# Sequence edits in a minibinder against an HTH arsR-type domain-containing protein

Target, an HTH arsR-type domain-containing protein: MTQDELIDGLKALAHPVRLRILQTLSGVERNVGEIDDAADIGQPTLSQQLAVLRNAGLVTTRKDAKLVFYRIDEERLGAISTALGGLAGIDRAPPPPAPRKAPGVANFARLG

Starting binder: SQPEVIAAFVELLLALIDKLLRQGGDDEGELKRLKRRVKRTRRDFNAGKATVRQSARALFAVLLAAMAIIAARNQ

Structure prediction before any mutation:
């Protein structure tokens, strides 16, 4: 990961509304309506902030019928965490992903 | 640039800590101490009193501590 990529990722993460969005996506996929229900952000702010996260590569999208679902890009977050560890001179063990959110509030009880 | 990386890292940690403080919890004292450490690290780096590596190490320690608080809140 280049320094410019790291700076861009960190800047995209360093915003309270974007951190709230990422919290709602911890461990789950959500469409825009579900994100707004969980984070109570409102439009057009939610769409604007999702675009920033997507452009930074911090979330990816999947289309299912008429809906667009968002998911955290865990590989990108891990790369940011590893790059920060490298800058800090921390030995080979990568730290946890940079600013992790609590697991999503969504119930994943559909097991049967 | 490396100074720009340090600045972005500081901004991230301040945003994260402020969010955790606003959400509330019995870890307020610890979060306030972490916030002071971030501000001190920024000051020392900007004054030329700490290297990039020294600053990144201090900020990374704060990140790990904040992640531990998040994990503890989820239990």
């Amino acid at each position: 990961m280049t320094q410019d990529e790291l700076i861009d990722g960190l800047k995209a993460l360093a915003h309270p509304v974007r951190l709230r969005i990422l919290q709602t996506l911890s461990g789950v996929e959500r469409n825009v309506g579900e994100i707004d229900d969980a984070a109570d952000i409102g439009q057009p702010t939610l769409s604007q902030q999702l675009a920033v996260l997507r452009n930074a590569g911090l979330v990816t999208t999947r289309k299912d019928a008429k809906l667009v679902f968002y998911r955290i890009d865990e590989e990108r977050l891990g790369a940011i965490s590893t790059a920060l560890g490298g800058l800090a001179g921390i030995d080979r063990a990568p730290p946890p992903p940079a600013p992790r959110k609590a697991p999503g509030v969504a119930n994943f009880a559909r097991l049967g | 640039s490396q100074p720009e990386v340090i600045a972005a890292f500081v901004e991230l940690l301040l945003a994260l800590i402020d969010k955790l403080l606003r959400q509330g919890g019995d870890d307020e004292g610890e979060l306030k101490r972490l916030k002071r450490r971030v501000k001190r690290t920024r000051r020392d780096f900007n004054a030329g009193k700490a290297t990039v590596r020294q600053s990144a190490r201090a900020l990374f320690a704060v990140l790990l501590a904040a992640m531990a608080i998040i994990a503890a809140r989820n239990q």

All structures and binding effects described here were predicted by computation, and none was measured.

1. A56E was predicted to bind far worse than the starting design, which remained the reference. Binder Ala56, in helix 3, had rested against target Leu87 and Ala88, and with glutamate there the binder could not be placed reliably. A longer, charged side chain probably had neither room nor a polar partner on this nonpolar patch.

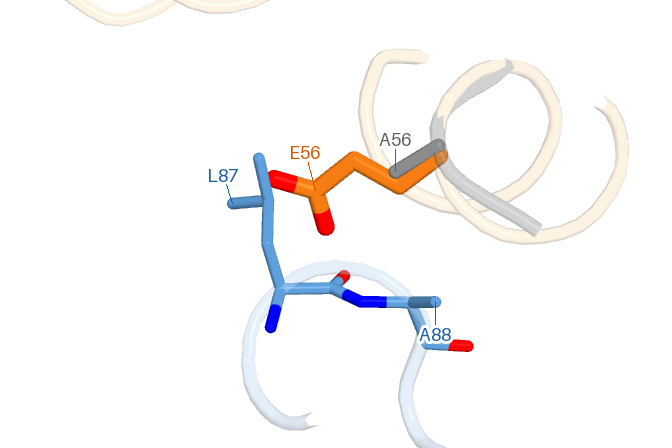
A56E overlaid on the reference pose beside target Leu87 and Ala88, with the old side chain gray, the new one orange and target residues blue. In every panel, a dashed line is a polar contact in that particular model; the text follows the consensus of the predictions, so the two can differ.

2. Q2V left predicted affinity about the same and was not kept. Binder Gln2, at the start of helix 1, made a backbone hydrogen bond to target Gln3, and so did valine. A main-chain bond can survive a change of side chain, which may explain the tolerance.

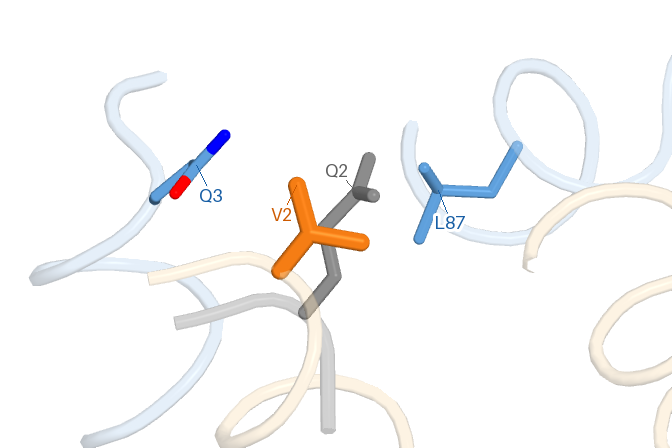
Q2V beside target Gln3 and Leu87.

3. A8W with I70W sharply decreased predicted affinity, so the reference stood. Binder Ala8 had sat against target Leu10, while binder Ile70 only grazed target Arg100. No dependable complex emerged. Crowding by the bulky indole at position 8 is a plausible cause, although neither edit was tried alone.

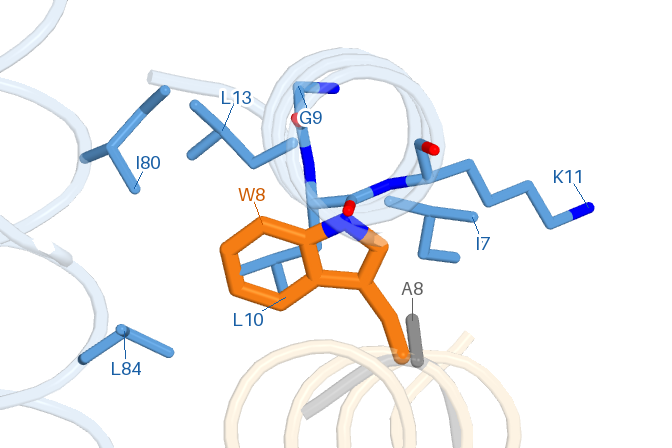
A8W overlaid on the reference pose near target Ile7, Leu10 and Lys11.

4. F9Y with L63Y was predicted to bind much worse and was dropped. Binder Tyr9 still met target Leu84, as phenylalanine had, and binder position 63 lacked a consistent partner before and after. Burying an unpaired hydroxyl can be costly, but the contacts themselves did not explain this loss.

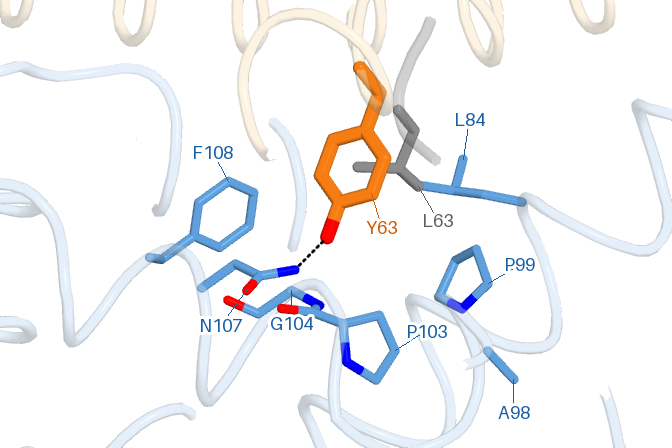
L63Y with target Leu84, Ala98, Pro99 and Phe108.

5. A8V with F9L also caused a large decrease in predicted affinity, and both were discarded. The binder shifted: its residue 8 moved from target Leu10 to Ile7, and its residue 9 lost target Leu84. Binder Leu12 traded target Leu13 for Leu10 and Lys11, while binder Ala15 left target Ala14. Added bulk at position 8, the missing ring at 9, or both may have unseated helix 1.

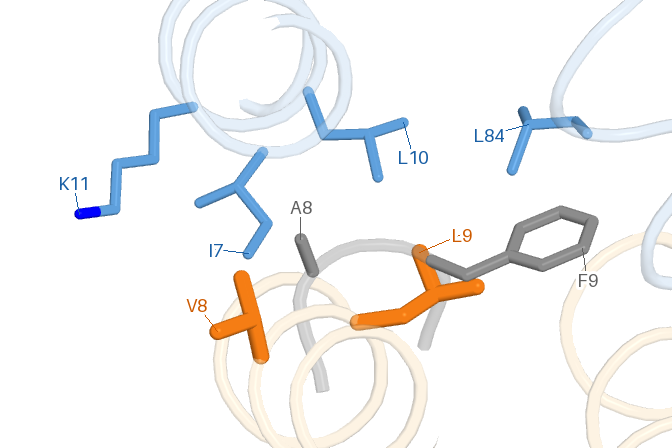
A8V and F9L among target Ile7, Leu10, Lys11 and Leu84.

6. With R57W, predicted affinity fell steeply, and arginine stayed. Binder Arg57, in helix 3, had hydrogen-bonded to the backbone of target Ala88, whereas the variant had no well-defined binding position. A rigid indole presumably could not reproduce the reach and hydrogen-bonding geometry of arginine.

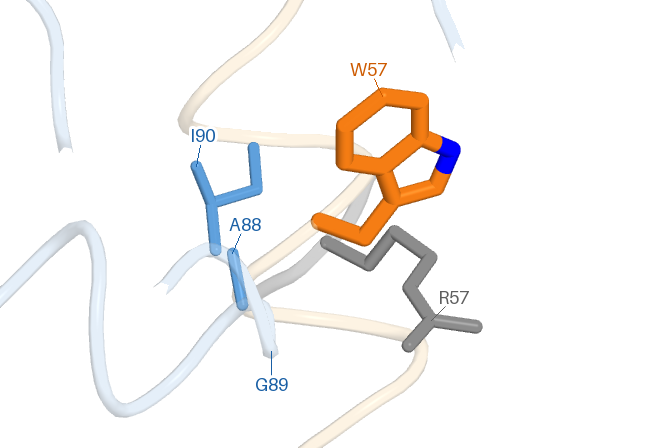
R57W beside target Ala88, Gly89 and Ile90.

7. L12F with F60V was predicted to bind better and became the reference. In helix 1, binder Phe12 kept leucine's contacts with target Leu13 and Ala14 and also reached Leu10 and Pro97. In helix 3, binder Val60 retained target Ala88 and Ile90 but gave up Leu84 and Gly85, while binder Leu64 picked up target Pro95. The new ring may have filled a hydrophobic hollow, and the smaller valine may have let helix 3 settle differently. The gain can be credited only to the pair.

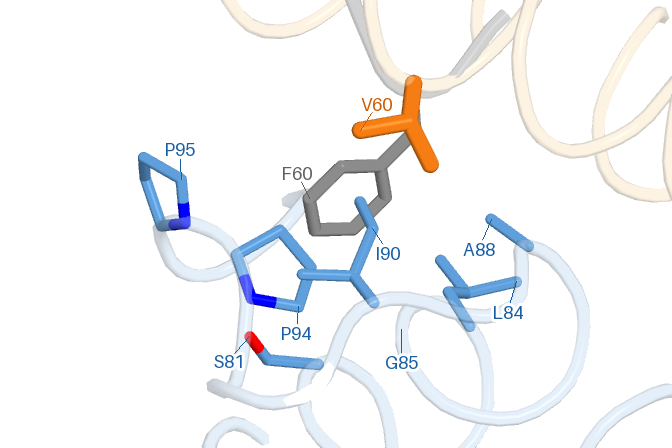
F60V with target Leu84, Gly85, Ala88 and Ile90.

8. E11W with R53Y lowered predicted affinity far below that of the new reference and was set aside. Binder Glu11 had only brushed target Ala14, and binder Arg53 had lain at the fringe of target Leu87, Ala88 and Gly89. Such light contacts did not explain why the variant lacked a reliable pose.

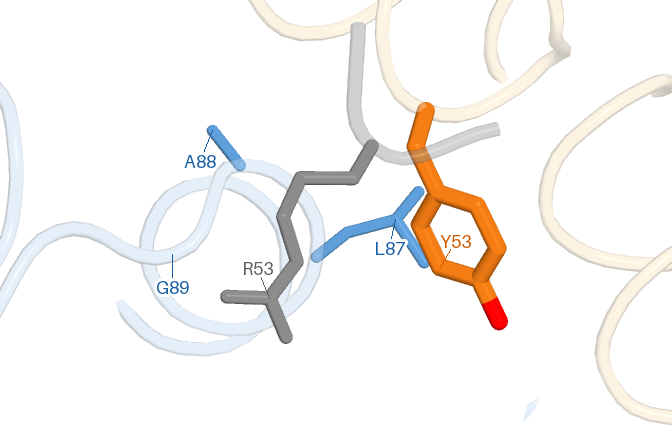
R53Y overlaid on the reference pose near target Leu87, Ala88 and Gly89.

9. V60S with A66I was predicted to bind far worse, leaving the reference unchanged. Binder Val60 had nestled against target Ala88 and Ile90, whereas binder Ala66 had no regular target partner. The variant's placement was uncertain. Polar serine probably suited that hydrophobic site poorly, though the larger isoleucine could also have disturbed the binder's own packing.

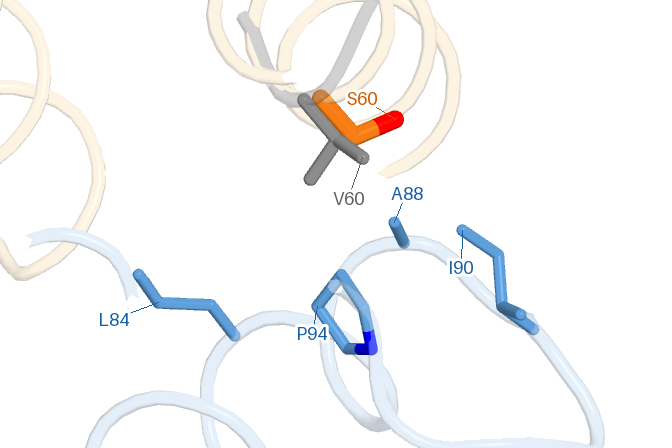
V60S overlaid on the reference pose near target Ala88, Ile90 and Pro94.

10. Q2E increased predicted affinity and was carried forward. Binder Glu2 kept both the backbone hydrogen bond to target Gln3 and the contact with target Leu87. Elsewhere, binder Val5 gained target Gln3, and binder Ile70 lost target Arg110. These small changes offered no clear explanation. Since valine had made no difference, the negative charge may have mattered, perhaps by stabilizing the amino end of helix 1.

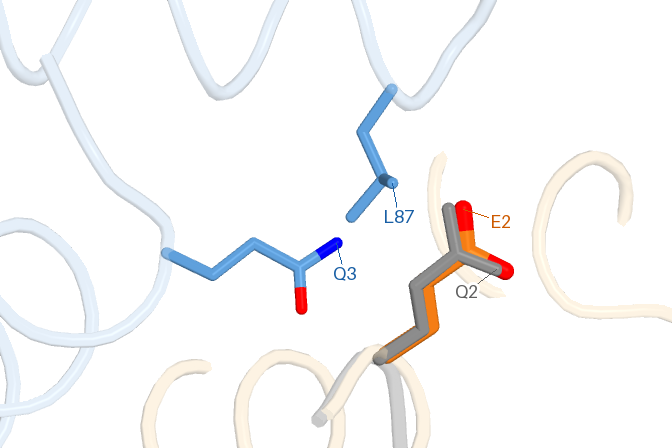
Q2E beside target Gln3 and Leu87.

11. E2L with F12I brought a large drop in predicted affinity and was not adopted. Binder Glu2 had touched target Gln3 and Leu87, and binder Phe12 had spanned target Leu10, Leu13, Ala14 and Pro97. The variant gave no trustworthy arrangement. Shorter, branched isoleucine probably could not cover the same surface as the ring, and losing the charge at position 2 may have added to the cost.

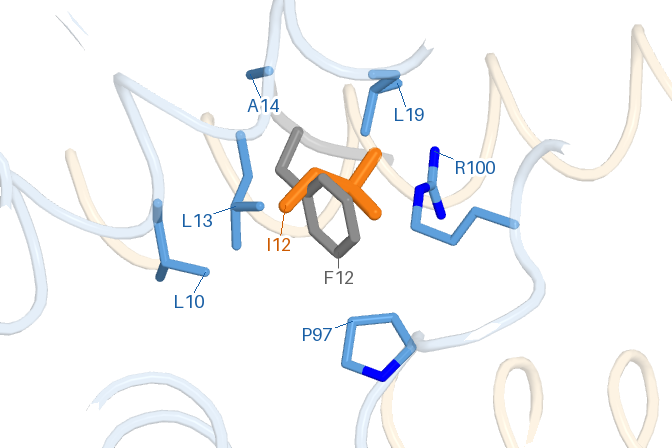
F12I among target Leu10, Leu13, Ala14 and Pro97.

12. K19E was predicted to bind better and joined the reference. Binder Lys19, in helix 1, had lain against target Leu19 and Arg20, hydrogen-bonding to target Gln23 and the Leu111 backbone. Glutamate gave up those bonds, touched target Pro16 and formed a salt bridge with target Arg20. Binder Phe12 also gained target Leu19, and binder Ala15 gained target Pro16. Replacing repulsion with attraction likely drove the improvement, even though binder Arg22 now sat near the similarly charged target Arg20.

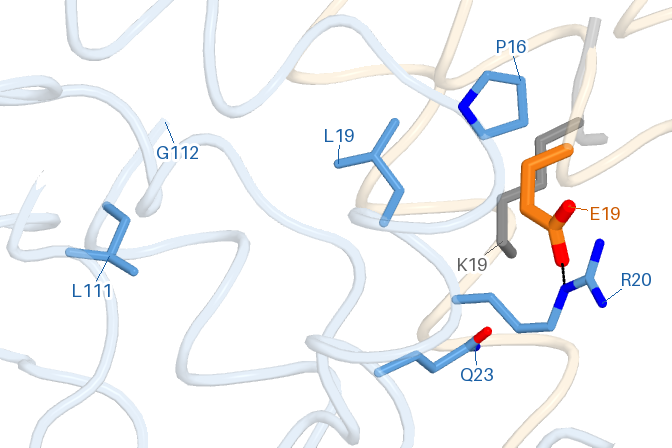
K19E with target Pro16, Leu19, Arg20 and Gln23.

13. E2D with R53K made essentially no difference to predicted affinity, so the reference was retained. Binder Asp2 still hydrogen-bonded to target Gln3 but no longer reached Leu87. Binder Lys53 settled against target Ala88, which arginine had only skimmed. Both edits preserved charge, so each may have been harmless, or their effects may have cancelled.

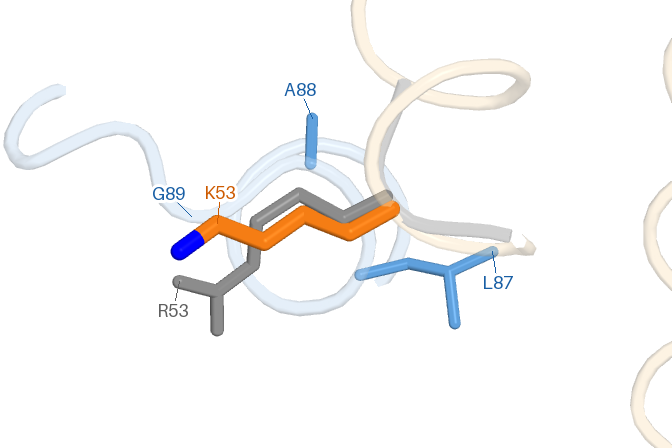
R53K beside target Leu87, Ala88 and Gly89.

14. F12K with L16E greatly decreased predicted affinity and was rejected. Binder Phe12 had occupied the patch formed by target Leu10, Leu13, Ala14, Leu19 and Pro97, with binder Leu16 alongside on target Leu19 and Pro99. No convincing complex remained, probably because two charged groups would have had to shed water against a nonpolar surface.

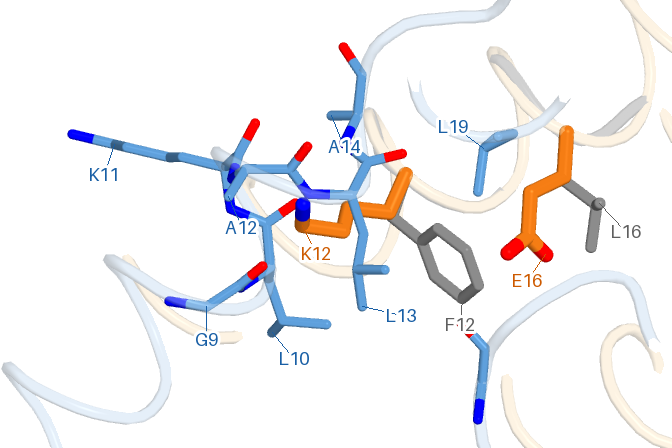
F12K and L16E overlaid on the reference pose near target Leu10, Leu13, Leu19 and Pro97.

15. F9D was predicted to bind far worse, and phenylalanine stayed. The ring of binder Phe9 had leaned on target Leu84, while the aspartate variant found no clear seat on the target. This single edit suggested that a short, charged side chain could not stand in for that hydrophobic contact.

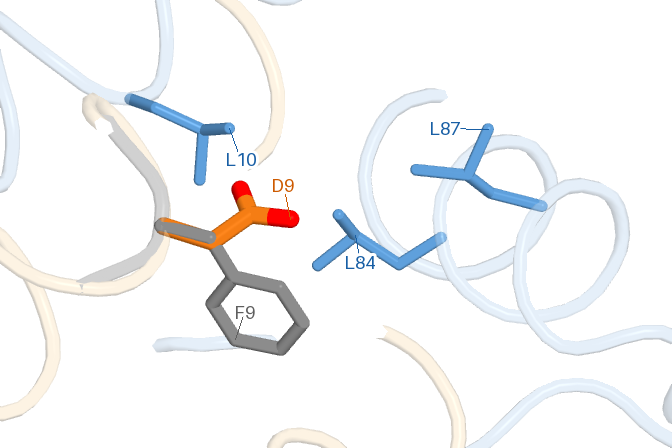
F9D overlaid on the reference pose near target Leu10, Leu84 and Leu87.

16. After M67I, predicted affinity was about unchanged, and the edit was not kept. Binder Met67, in helix 3, had touched target Pro95 and Ala98, and isoleucine held only Pro95. The contact with target Ala98 therefore seemed dispensable.

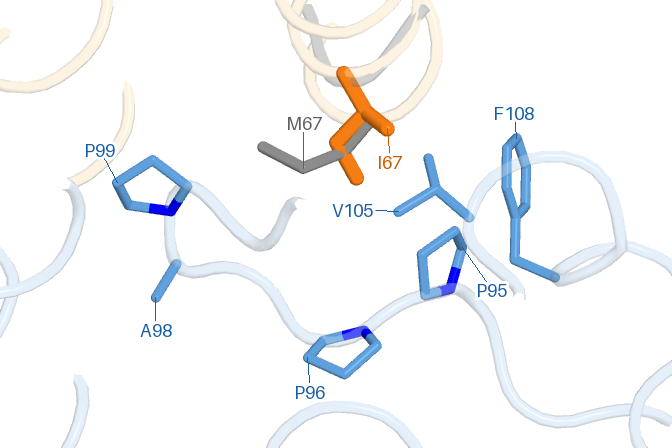
M67I with target Pro95, Pro96, Ala98 and Pro99.

The best design overall was variant 12, which carried Q2E, L12F, K19E and F60V. It was predicted to bind far better than the starting design, and its interface was modelled with confidence.

Final binder: SEPEVIAAFVEFLLALIDELLRQGGDDEGELKRLKRRVKRTRRDFNAGKATVRQSARALVAVLLAAMAIIAARNQ

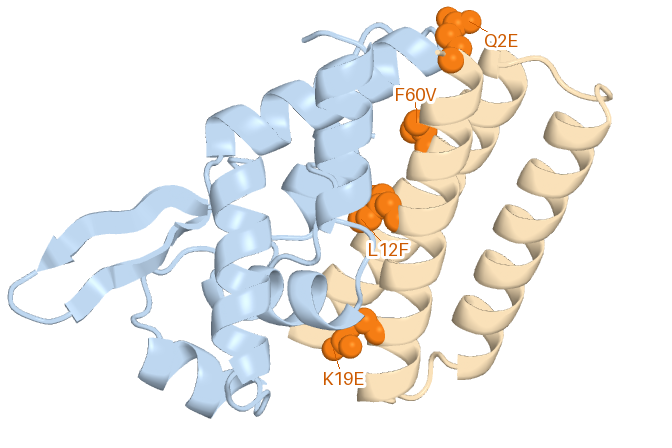
The final complex, with the target pale blue, the binder pale orange and the side chains that differ from the start shown as orange spheres.

Against this target, the predictions favored a hydrophobic face on binder helix 1. Binder Phe9 met target Leu84, and binder Phe12 and Leu16 covered the surface around target Leu10, Leu13, Leu19, Pro97 and Pro99. On helix 3, they favored small, nonpolar Ala56 against target Leu87 and Ala88, with binder Arg57 bonding to the target backbone. Binder Val60, next to target Ile90 and Pro94, was favored in combination with Phe12. Acidic residues suited two peripheral binder sites: position 19, opposite target Arg20, and position 2, at the start of helix 1. Binder position 67 accepted either methionine or isoleucine.

The predictions argued against acidic residues at binder positions 9 and 56, and against tryptophan at 57. With less certainty, because those edits came in pairs, they also disfavored enlarging Ala8, exchanging Phe9 or Phe12 for other uncharged residues, putting charged or polar groups at 12, 16 or 60, and adding bulky aromatics around the rim.